Target, a YdeI/OmpD-associated family protein from an unclassified Chryseobacterium (possibly a single domain): GVTLKKAAPTKTEIAVPDEFQNVLDLNKKALDIFQNASPSFRKEYINWIMEAKTETTRNKRMEQAIEWISEGKGRNWKYEKKK

Starting antibody Fv: VH: EVKLHQSGAELVNPGASVKISCKAPGYGYISGPIEWVKQRPGHGLEWIGEIYTSSGKTNYNEKFKDKATFTADTSSNTAYMQLSSLTSDDSAVYYCAKSAPAYWGQGTTVTVSS VL: DIELTQSPSSMYASLGERVTITCKASQDISKFLNWFQQKPGKSPKTLIYHASKLFDGVPSRFSGSGSGQDYSLIISSLEFEDMGIYYCLQYYDLPWTFGGGTKLELK

Here is the predicted structure of the unmutated complex.
């Protein structure tokens, strides 16, 4: 079989917060896409979630992240349609 | 404590339809699609399908694709399952749940009279 | 469809006993497996998600383990309130499927 390149993360890769990892572990489609995505894709979502100043905002961002990731959409997907 | 709230029990005639509602709590406390599950004695738990309430995207278990129809109202954070052409085999407790499923509603009993 | 075979289908156990319930998948499901408890007349309650992670509010006497096709739910010391039916669920590939259940009764 084919072995994917998902080796140990590089030194520049940002760690997934436990709270978001737990949410991903409940959402296999999003988890698979997130894990196989580029480091910048993952970093943009993690930063967006961690920038939330309230728990309510953070939870909304995690919910929205799961939906968009499940569809293969990056954090700024609506600005990426150029082709 | 996060709980999903479902509509009440239904007693219906064969051939009729019913629509079960499932209201998630307010913003941001649980994520993922709304899952629908059937339970009756002798058949265990069966996954009917799921709906992503923001986009409206659905996935149906092939077994139920001609029986169940999912819709959602994003403004009220409510998902719906319509069961059509009811027979006695449709008498069951129906659950909604969120994520894979991990957060469960209280169940809605549907009884199809004979 | 991925089949989940639970063992045993029913059992009696004594208070304080270590109880193990198993769930075998028909293929590798890579830890995408949850465990639920259901008491008569109640909705299922999630105990364990992703094979081994304890769900919020669940007593630490519950644990899960496994990988590949073979998964276990363990109750380290049985309490009276642990009576009920236990189910596993796989969410590796659609359609999601449940095990047949394990009924746990006090001896």
């Amino acid at each position: 079989g084919v072995t994917l390149k998902k080796a140990a993360p590089t030194k520049t890769e940002i760690a997934v917060p436990d709270e978001f990892q737990n949410v991903l572990d409940l959402n296999k489609k999003a988890l698979d896409i997130f894990q196989n995505a580029s480091p910048s894709f993952r970093k943009e979502y993690i930063n967006w979630i961690m920038e939330a100043k309230t728990e309510t905002t953070r939870n909304k961002r995690m919910e929205q992240a799961i939906e968009w990731i499940s569809e293969g959409k990056g954090r700024n997907w609506k600005y990426e349609k150029k082709k | 404590e996060v709980k999903l709230h479902q509509s009440g029990a239904e007693l219906v005639n064969p051939g009729a339809s019913v629509k079960i509602s499932c209201k998630a709590p307010g913003y941001g406390y649980i994520s993922g699609p709304i899952e629908w599950v059937k339970q009756r004695p002798g058949h265990g738990l069966e996954w009917i399908g799921e709906i992503y309430t923001s986009s409206g995207k659905t996935n149906y278990n092939e077994k139920f694709k001609d029986k169940a129809t999912f819709t959602a109202d994003t403004s009220s954070n409510t998902a719906y399952m319509q069961l059509s052409s009811l027979t006695s085999d449709d008498s069951a407790v129906y659950y909604c749940a969120k994520s894979a499923p991990a957060y469960w509603g209280q169940g809605t009993t549907v009884t199809v009279s004979s | 469809d991925i089949e989940l075979t639970q063992s045993p289908s029913s059992m009696y156990a004594s208070l304080g006993e270590r109880v193990t319930i198993t769930c075998k998948a028909s293929q590798d499901i890579s830890k995408f497996l949850n465990w639920f408890q259901q008491k008569p007349g109640k909705s299922p309650k999630t105990l364990i998600y992703h094979a081994s992670k304890l769900f919020d509010g669940v007593p630490s006497r519950f644990s899960g383990s496994g990988s590949g096709q073979d998964y276990s739910l363990i109750i380290s010391s049985l309490e009276f309130e642990d009576m009920g039916i236990y189910y596993c669920l796989q969410y590796y590939d659609l359609p999601w499927t449940f095990g047949g259940g394990t009924k746990l009764e006090l001896k």

The site was mostly helical and covered two stretches of the target, Q21 to L31 and N59 to E71. At the start, the light chain lay against the first, while the heavy chain reached from target L26 across to the second. Numbering is sequential along each chain, not an antibody scheme. All structures and effects here were computed by structure prediction, and none was measured.

The first candidate combined light-chain H50R and Y92K. H50 had rested against target D25, while Y92 lay against target K28 and hydrogen-bonded to it through the backbone. The pair probably improved binding, according to the prediction, and became the parent, the design on which further substitutions were made. R50 added a salt bridge to D25, and K92 kept the backbone bond. The new charge pair was a plausible cause, though the two substitutions were not separated.

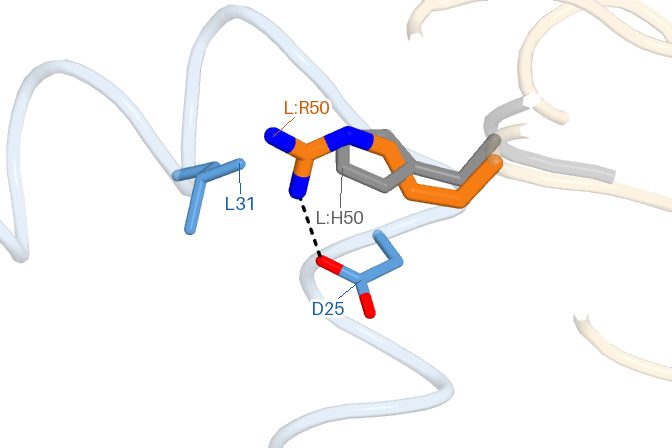
Light-chain H50R beside target D25 and L31, with the old side chain gray, the new one orange and target residues blue. Here and below, any dashes link polar atoms that lie close in one sampled model; the text counts only contacts that most of the models share.

Next came heavy-chain Y27V, in CDR-H1, where the parent's tyrosine had no stable contact with the target. When modeled, it appeared to leave binding about the same and was not kept. Valine found no lasting partner either, suggesting that the ring contributed little.

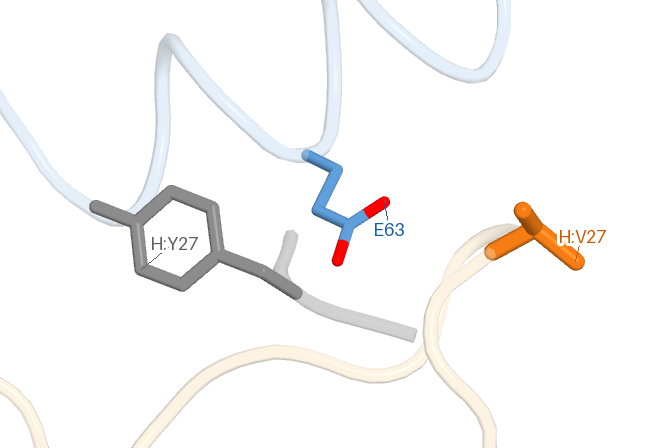
Heavy-chain Y27V near target E63, with the parent laid onto the new pose.

Light-chain F32L replaced a CDR-L1 ring that lay against target K28 and L31. Benchmarked against the parent, this candidate ranked far lower for predicted binding. It could not be placed reliably on the target, so its contacts were unknown. A flat ring may have covered the lysine's hydrocarbon stem and the nearby leucine better than a branched side chain could.

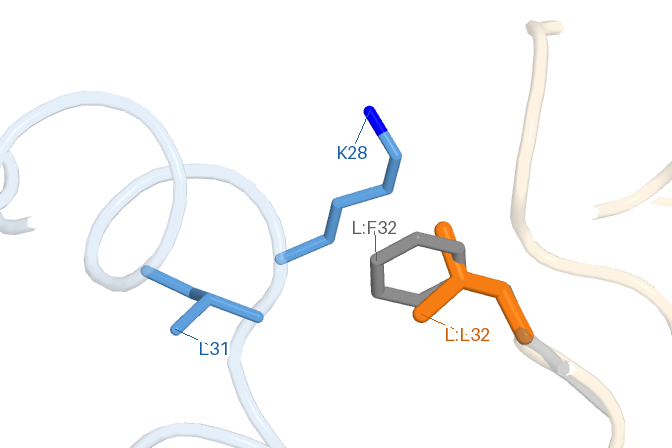
Light-chain F32L laid onto the parent's pose, with target K28 and L31.

Light-chain K53H changed a CDR-L2 lysine that hydrogen-bonded to target N22 and formed a salt bridge with target D25. The substitution severely compromised predicted affinity, and no trustworthy pose emerged. Histidine is shorter and mostly neutral, so it likely lacked both the reach and the charge for that job.

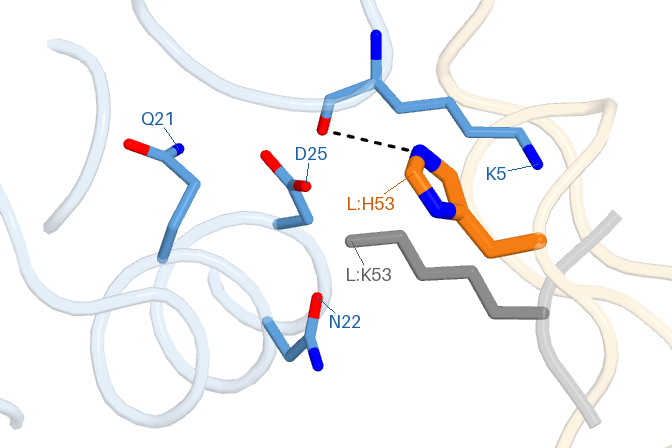
Light-chain K53H with target Q21, N22 and D25.

Light-chain Y49F removed the hydroxyl from a framework tyrosine nestled against target N22, D25 and L26. The prediction was that this probably improved binding, and it was carried forward. Phenylalanine touched the same residues, so the contacts did not explain the gain. Perhaps the hydroxyl had been costly to bury without a steady hydrogen bond to the target.

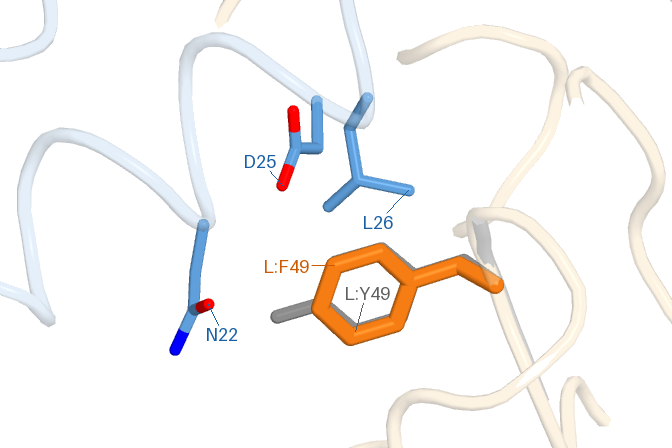
Light-chain Y49F with target N22, D25 and L26.

Light-chain F32Y and K53Y were then made together, altering the ring on target K28 and L31 and the lysine bonded to target N22 and D25. What was modeled here appeared to impair binding greatly, and the pose was too uncertain to read. Losing the lysine's charge would fit the K53H result, but the added hydroxyl at position 32 could also have contributed.

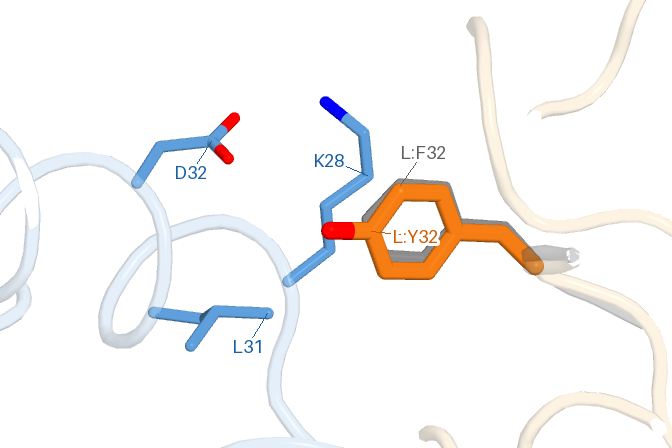
Light-chain F32Y laid onto the parent's pose, with target K28, L31 and D32.

Heavy-chain S31G removed a CDR-H1 side chain at a position that hydrogen-bonded to target N27 and leaned on target E63 and I66. This candidate ranked above the parent for predicted binding and replaced it. Glycine only grazed target E63, I66 and E67, so added contact was not the evident reason. Its small size or backbone freedom may have let the loop settle more comfortably against the helix.

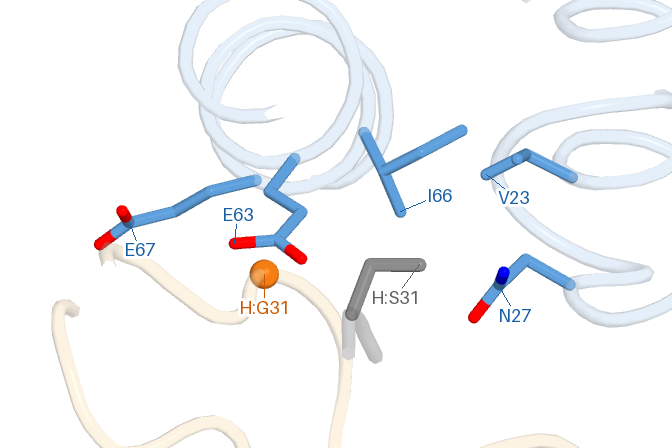
Heavy-chain S31G with target N27, E63, I66 and E67.

Heavy-chain Y52F changed a CDR-H2 ring that sat against target K29 and S70. The substitution left predicted affinity essentially unchanged, and the parent stayed. Phenylalanine kept the same partners, suggesting that the hydroxyl was dispensable.

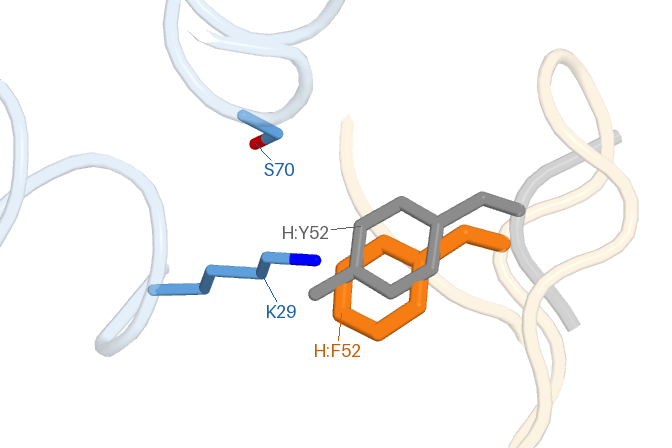
Heavy-chain Y52F with target K29 and S70.

Light-chain R50Q put a neutral amide in place of the arginine paired with target D25. By the prediction, it probably impaired binding. Glutamine still touched D25 but made no salt bridge, and light-chain K92 lost its backbone bond to target K28. This single substitution supported the idea that positive charge at position 50 was useful.

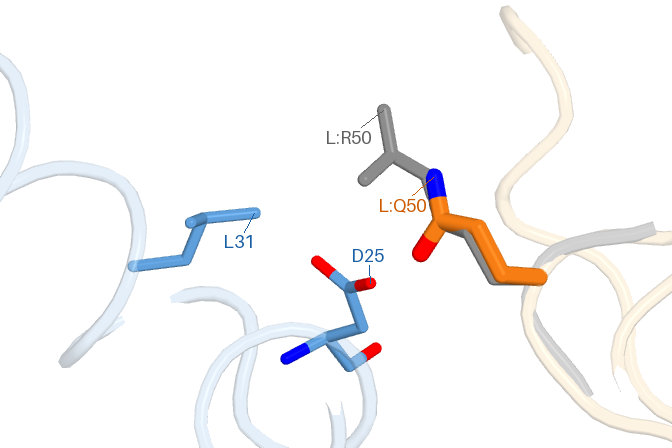
Light-chain R50Q with target D25 and L31.

Another candidate joined heavy-chain A102V with light-chain K53N. The CDR-H3 alanine had just brushed target L26, while the lysine held target N22 and D25. The modeled pair appeared to weaken binding sharply. Valine made fuller contact with L26, but asparagine lost the lysine's bonds and scarcely reached D25. That loss was the likelier cause, given the other position 53 variants, although valine's own effect remained unknown.

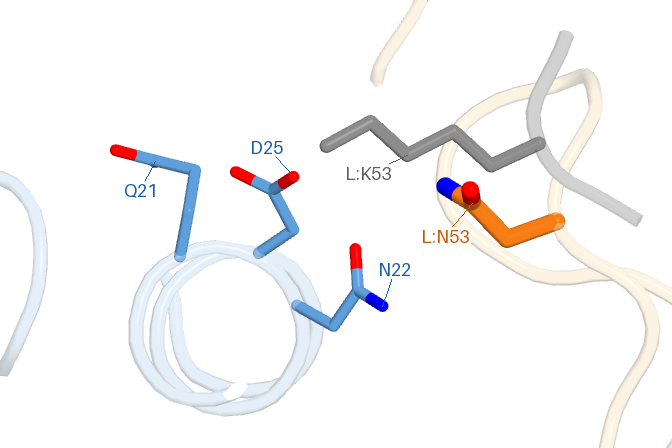
Light-chain K53N with target Q21, N22 and D25.

Heavy-chain S99Q came with light-chain R50N. The CDR-H3 serine had touched target L26 and hydrogen-bonded to target N27, and the arginine had its salt bridge to target D25. Set against the parent, the candidate ranked much lower for predicted binding. The new residues still touched L26 and D25, respectively, but those polar bonds were gone. The pose shifted, and light-chain K53 lost its bond to target N22. Lost charge, crowding by glutamine, or both could have been responsible.

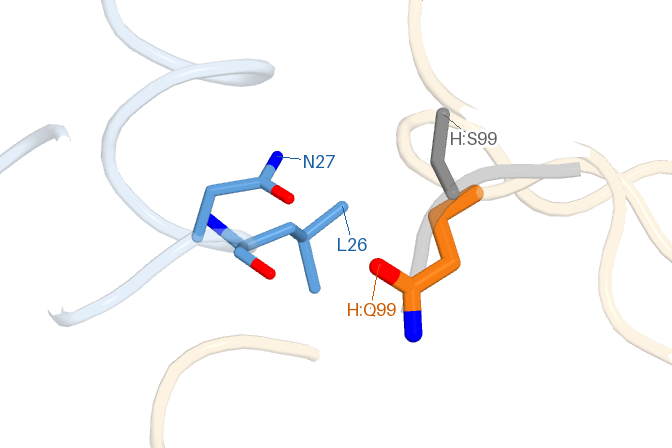
Heavy-chain S99Q near target L26 and N27, with the parent laid onto the new pose.

Heavy-chain Y29Q and S54T both faced the target's glutamates. Y29 had lain against E67 and hydrogen-bonded to it, with a backbone bond to E63, while S54 in CDR-H2 bonded to E67 and E71. Together the substitutions spared predicted affinity, but were not adopted. Glutamine only skimmed E63, and threonine kept the bond to E67. The lost contacts seemed to have been worth little.

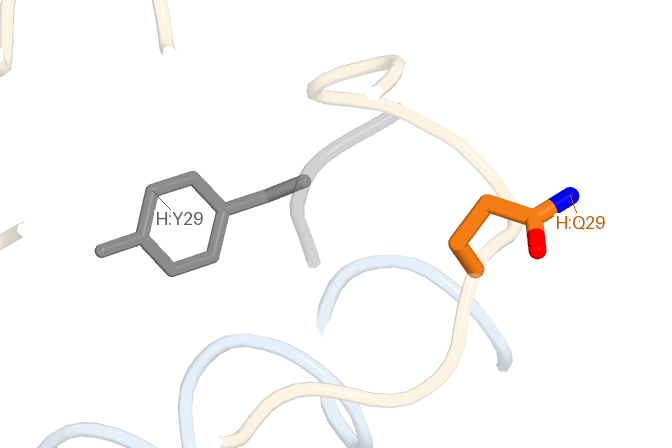
Heavy-chain Y29Q, with the parent laid onto the new pose.

Light-chain Y91K replaced a CDR-L3 tyrosine that hydrogen-bonded to the backbone of target D25 and rested on target K28. The computed result was that it probably impaired binding by a wide margin. Lysine held no consistent contact, the pose moved, and light-chain F32 came off target L31. Losing the ring and its hydroxyl, perhaps with repulsion from K28, was the likely reason.

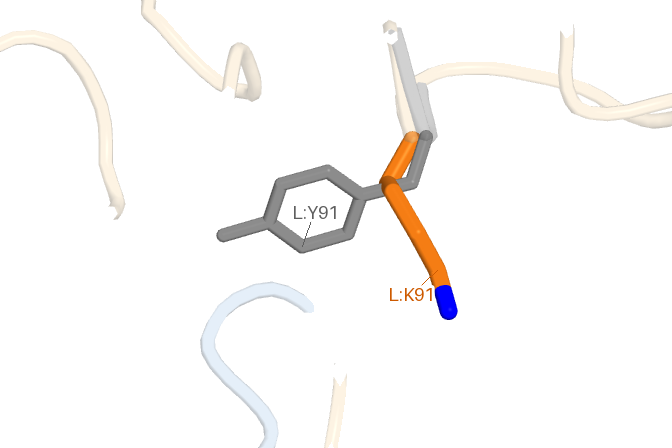
Light-chain Y91K, with the parent laid onto the new pose.

Heavy-chain S54R put a long, positive side chain where serine had bonded to target E67 and E71. As modeled, it appeared to make little difference to binding, and serine stayed. Arginine lay along E67 and hydrogen-bonded to target Q64 without forming a salt bridge, apparently an even trade.

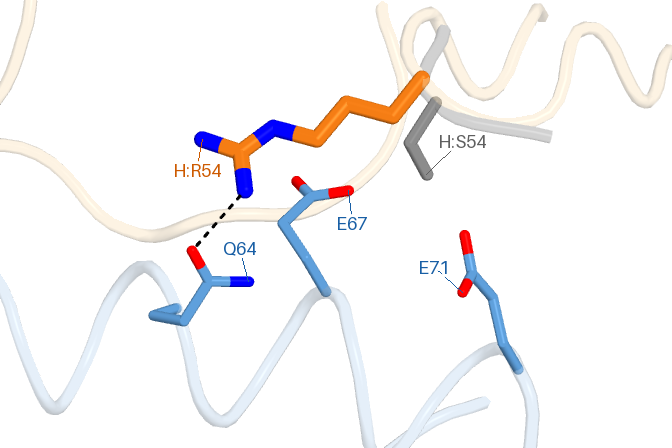
Heavy-chain S54R with target Q64, E67 and E71.

Heavy-chain Y29F took the hydroxyl off the CDR-H1 tyrosine that engaged target E67 and, through its backbone, E63. Compared with the parent, this candidate ranked higher for predicted binding and was kept. Phenylalanine itself had no persistent target contact, but heavy-chain I30 and A102 now pressed against target L26. The benefit may have been indirect, with a nonpolar ring reseating the loop. Simply shedding the tyrosine's contacts seemed insufficient, since the candidate containing Y29Q had shown no gain.

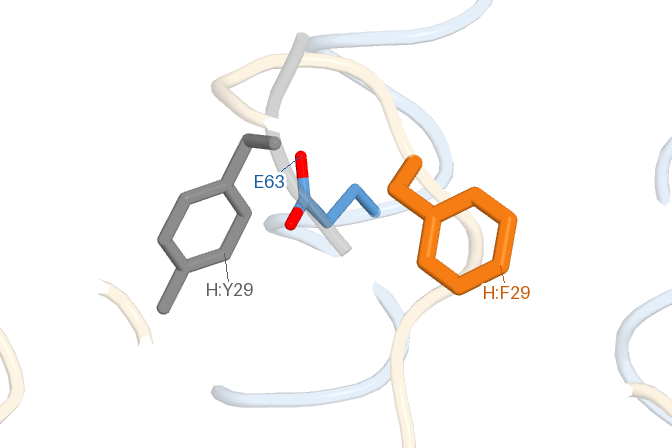
Heavy-chain Y29F near target E63, with the parent laid onto the new pose.

That candidate was the best overall, carrying heavy-chain Y29F and S31G and light-chain Y49F, H50R and Y92K. It ranked far above the start for predicted binding, with a confidently modeled interface.

Final Fv: VH: EVKLHQSGAELVNPGASVKISCKAPGYGFIGGPIEWVKQRPGHGLEWIGEIYTSSGKTNYNEKFKDKATFTADTSSNTAYMQLSSLTSDDSAVYYCAKSAPAYWGQGTTVTVSS VL: DIELTQSPSSMYASLGERVTITCKASQDISKFLNWFQQKPGKSPKTLIFRASKLFDGVPSRFSGSGSGQDYSLIISSLEFEDMGIYYCLQYKDLPWTFGGGTKLELK

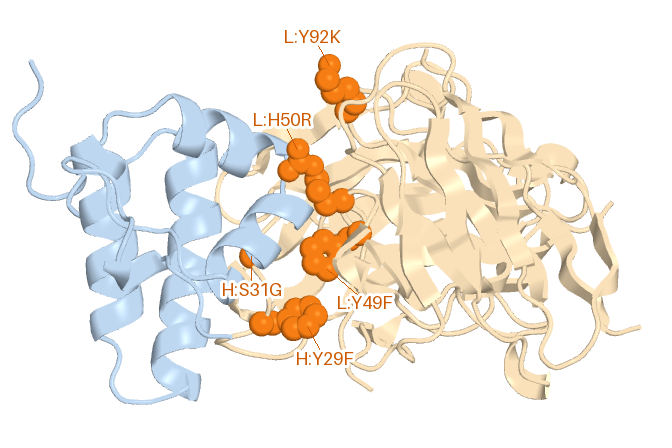
The final complex, with the target pale blue, the binder pale orange and side chains that differ from the start as orange spheres.

Above all, the predictions favored a light-chain grip on the target's N22 to L31 stretch. That meant long, positive side chains at light-chain 50 and 53 for target D25, together with aromatic rings: light-chain F32 on target K28 and L31, light-chain F49 on target N22, D25 and L26, and light-chain Y91 on target K28 and the D25 backbone. Light-chain 92 bonded through its backbone, and its side-chain preference was unresolved.

On the heavy chain, they favored glycine at 31 and phenylalanine at 29, in a design where I30, A100 and A102 gathered around target L26. Heavy-chain 27, 52 and 54 tolerated the substitutions tried, and adding positive charge at 54 brought no predicted gain despite the nearby glutamates. The changes to avoid, by these predictions, were removing the charge at light-chain 50 or 53 and giving up the rings at light-chain 32 or 91.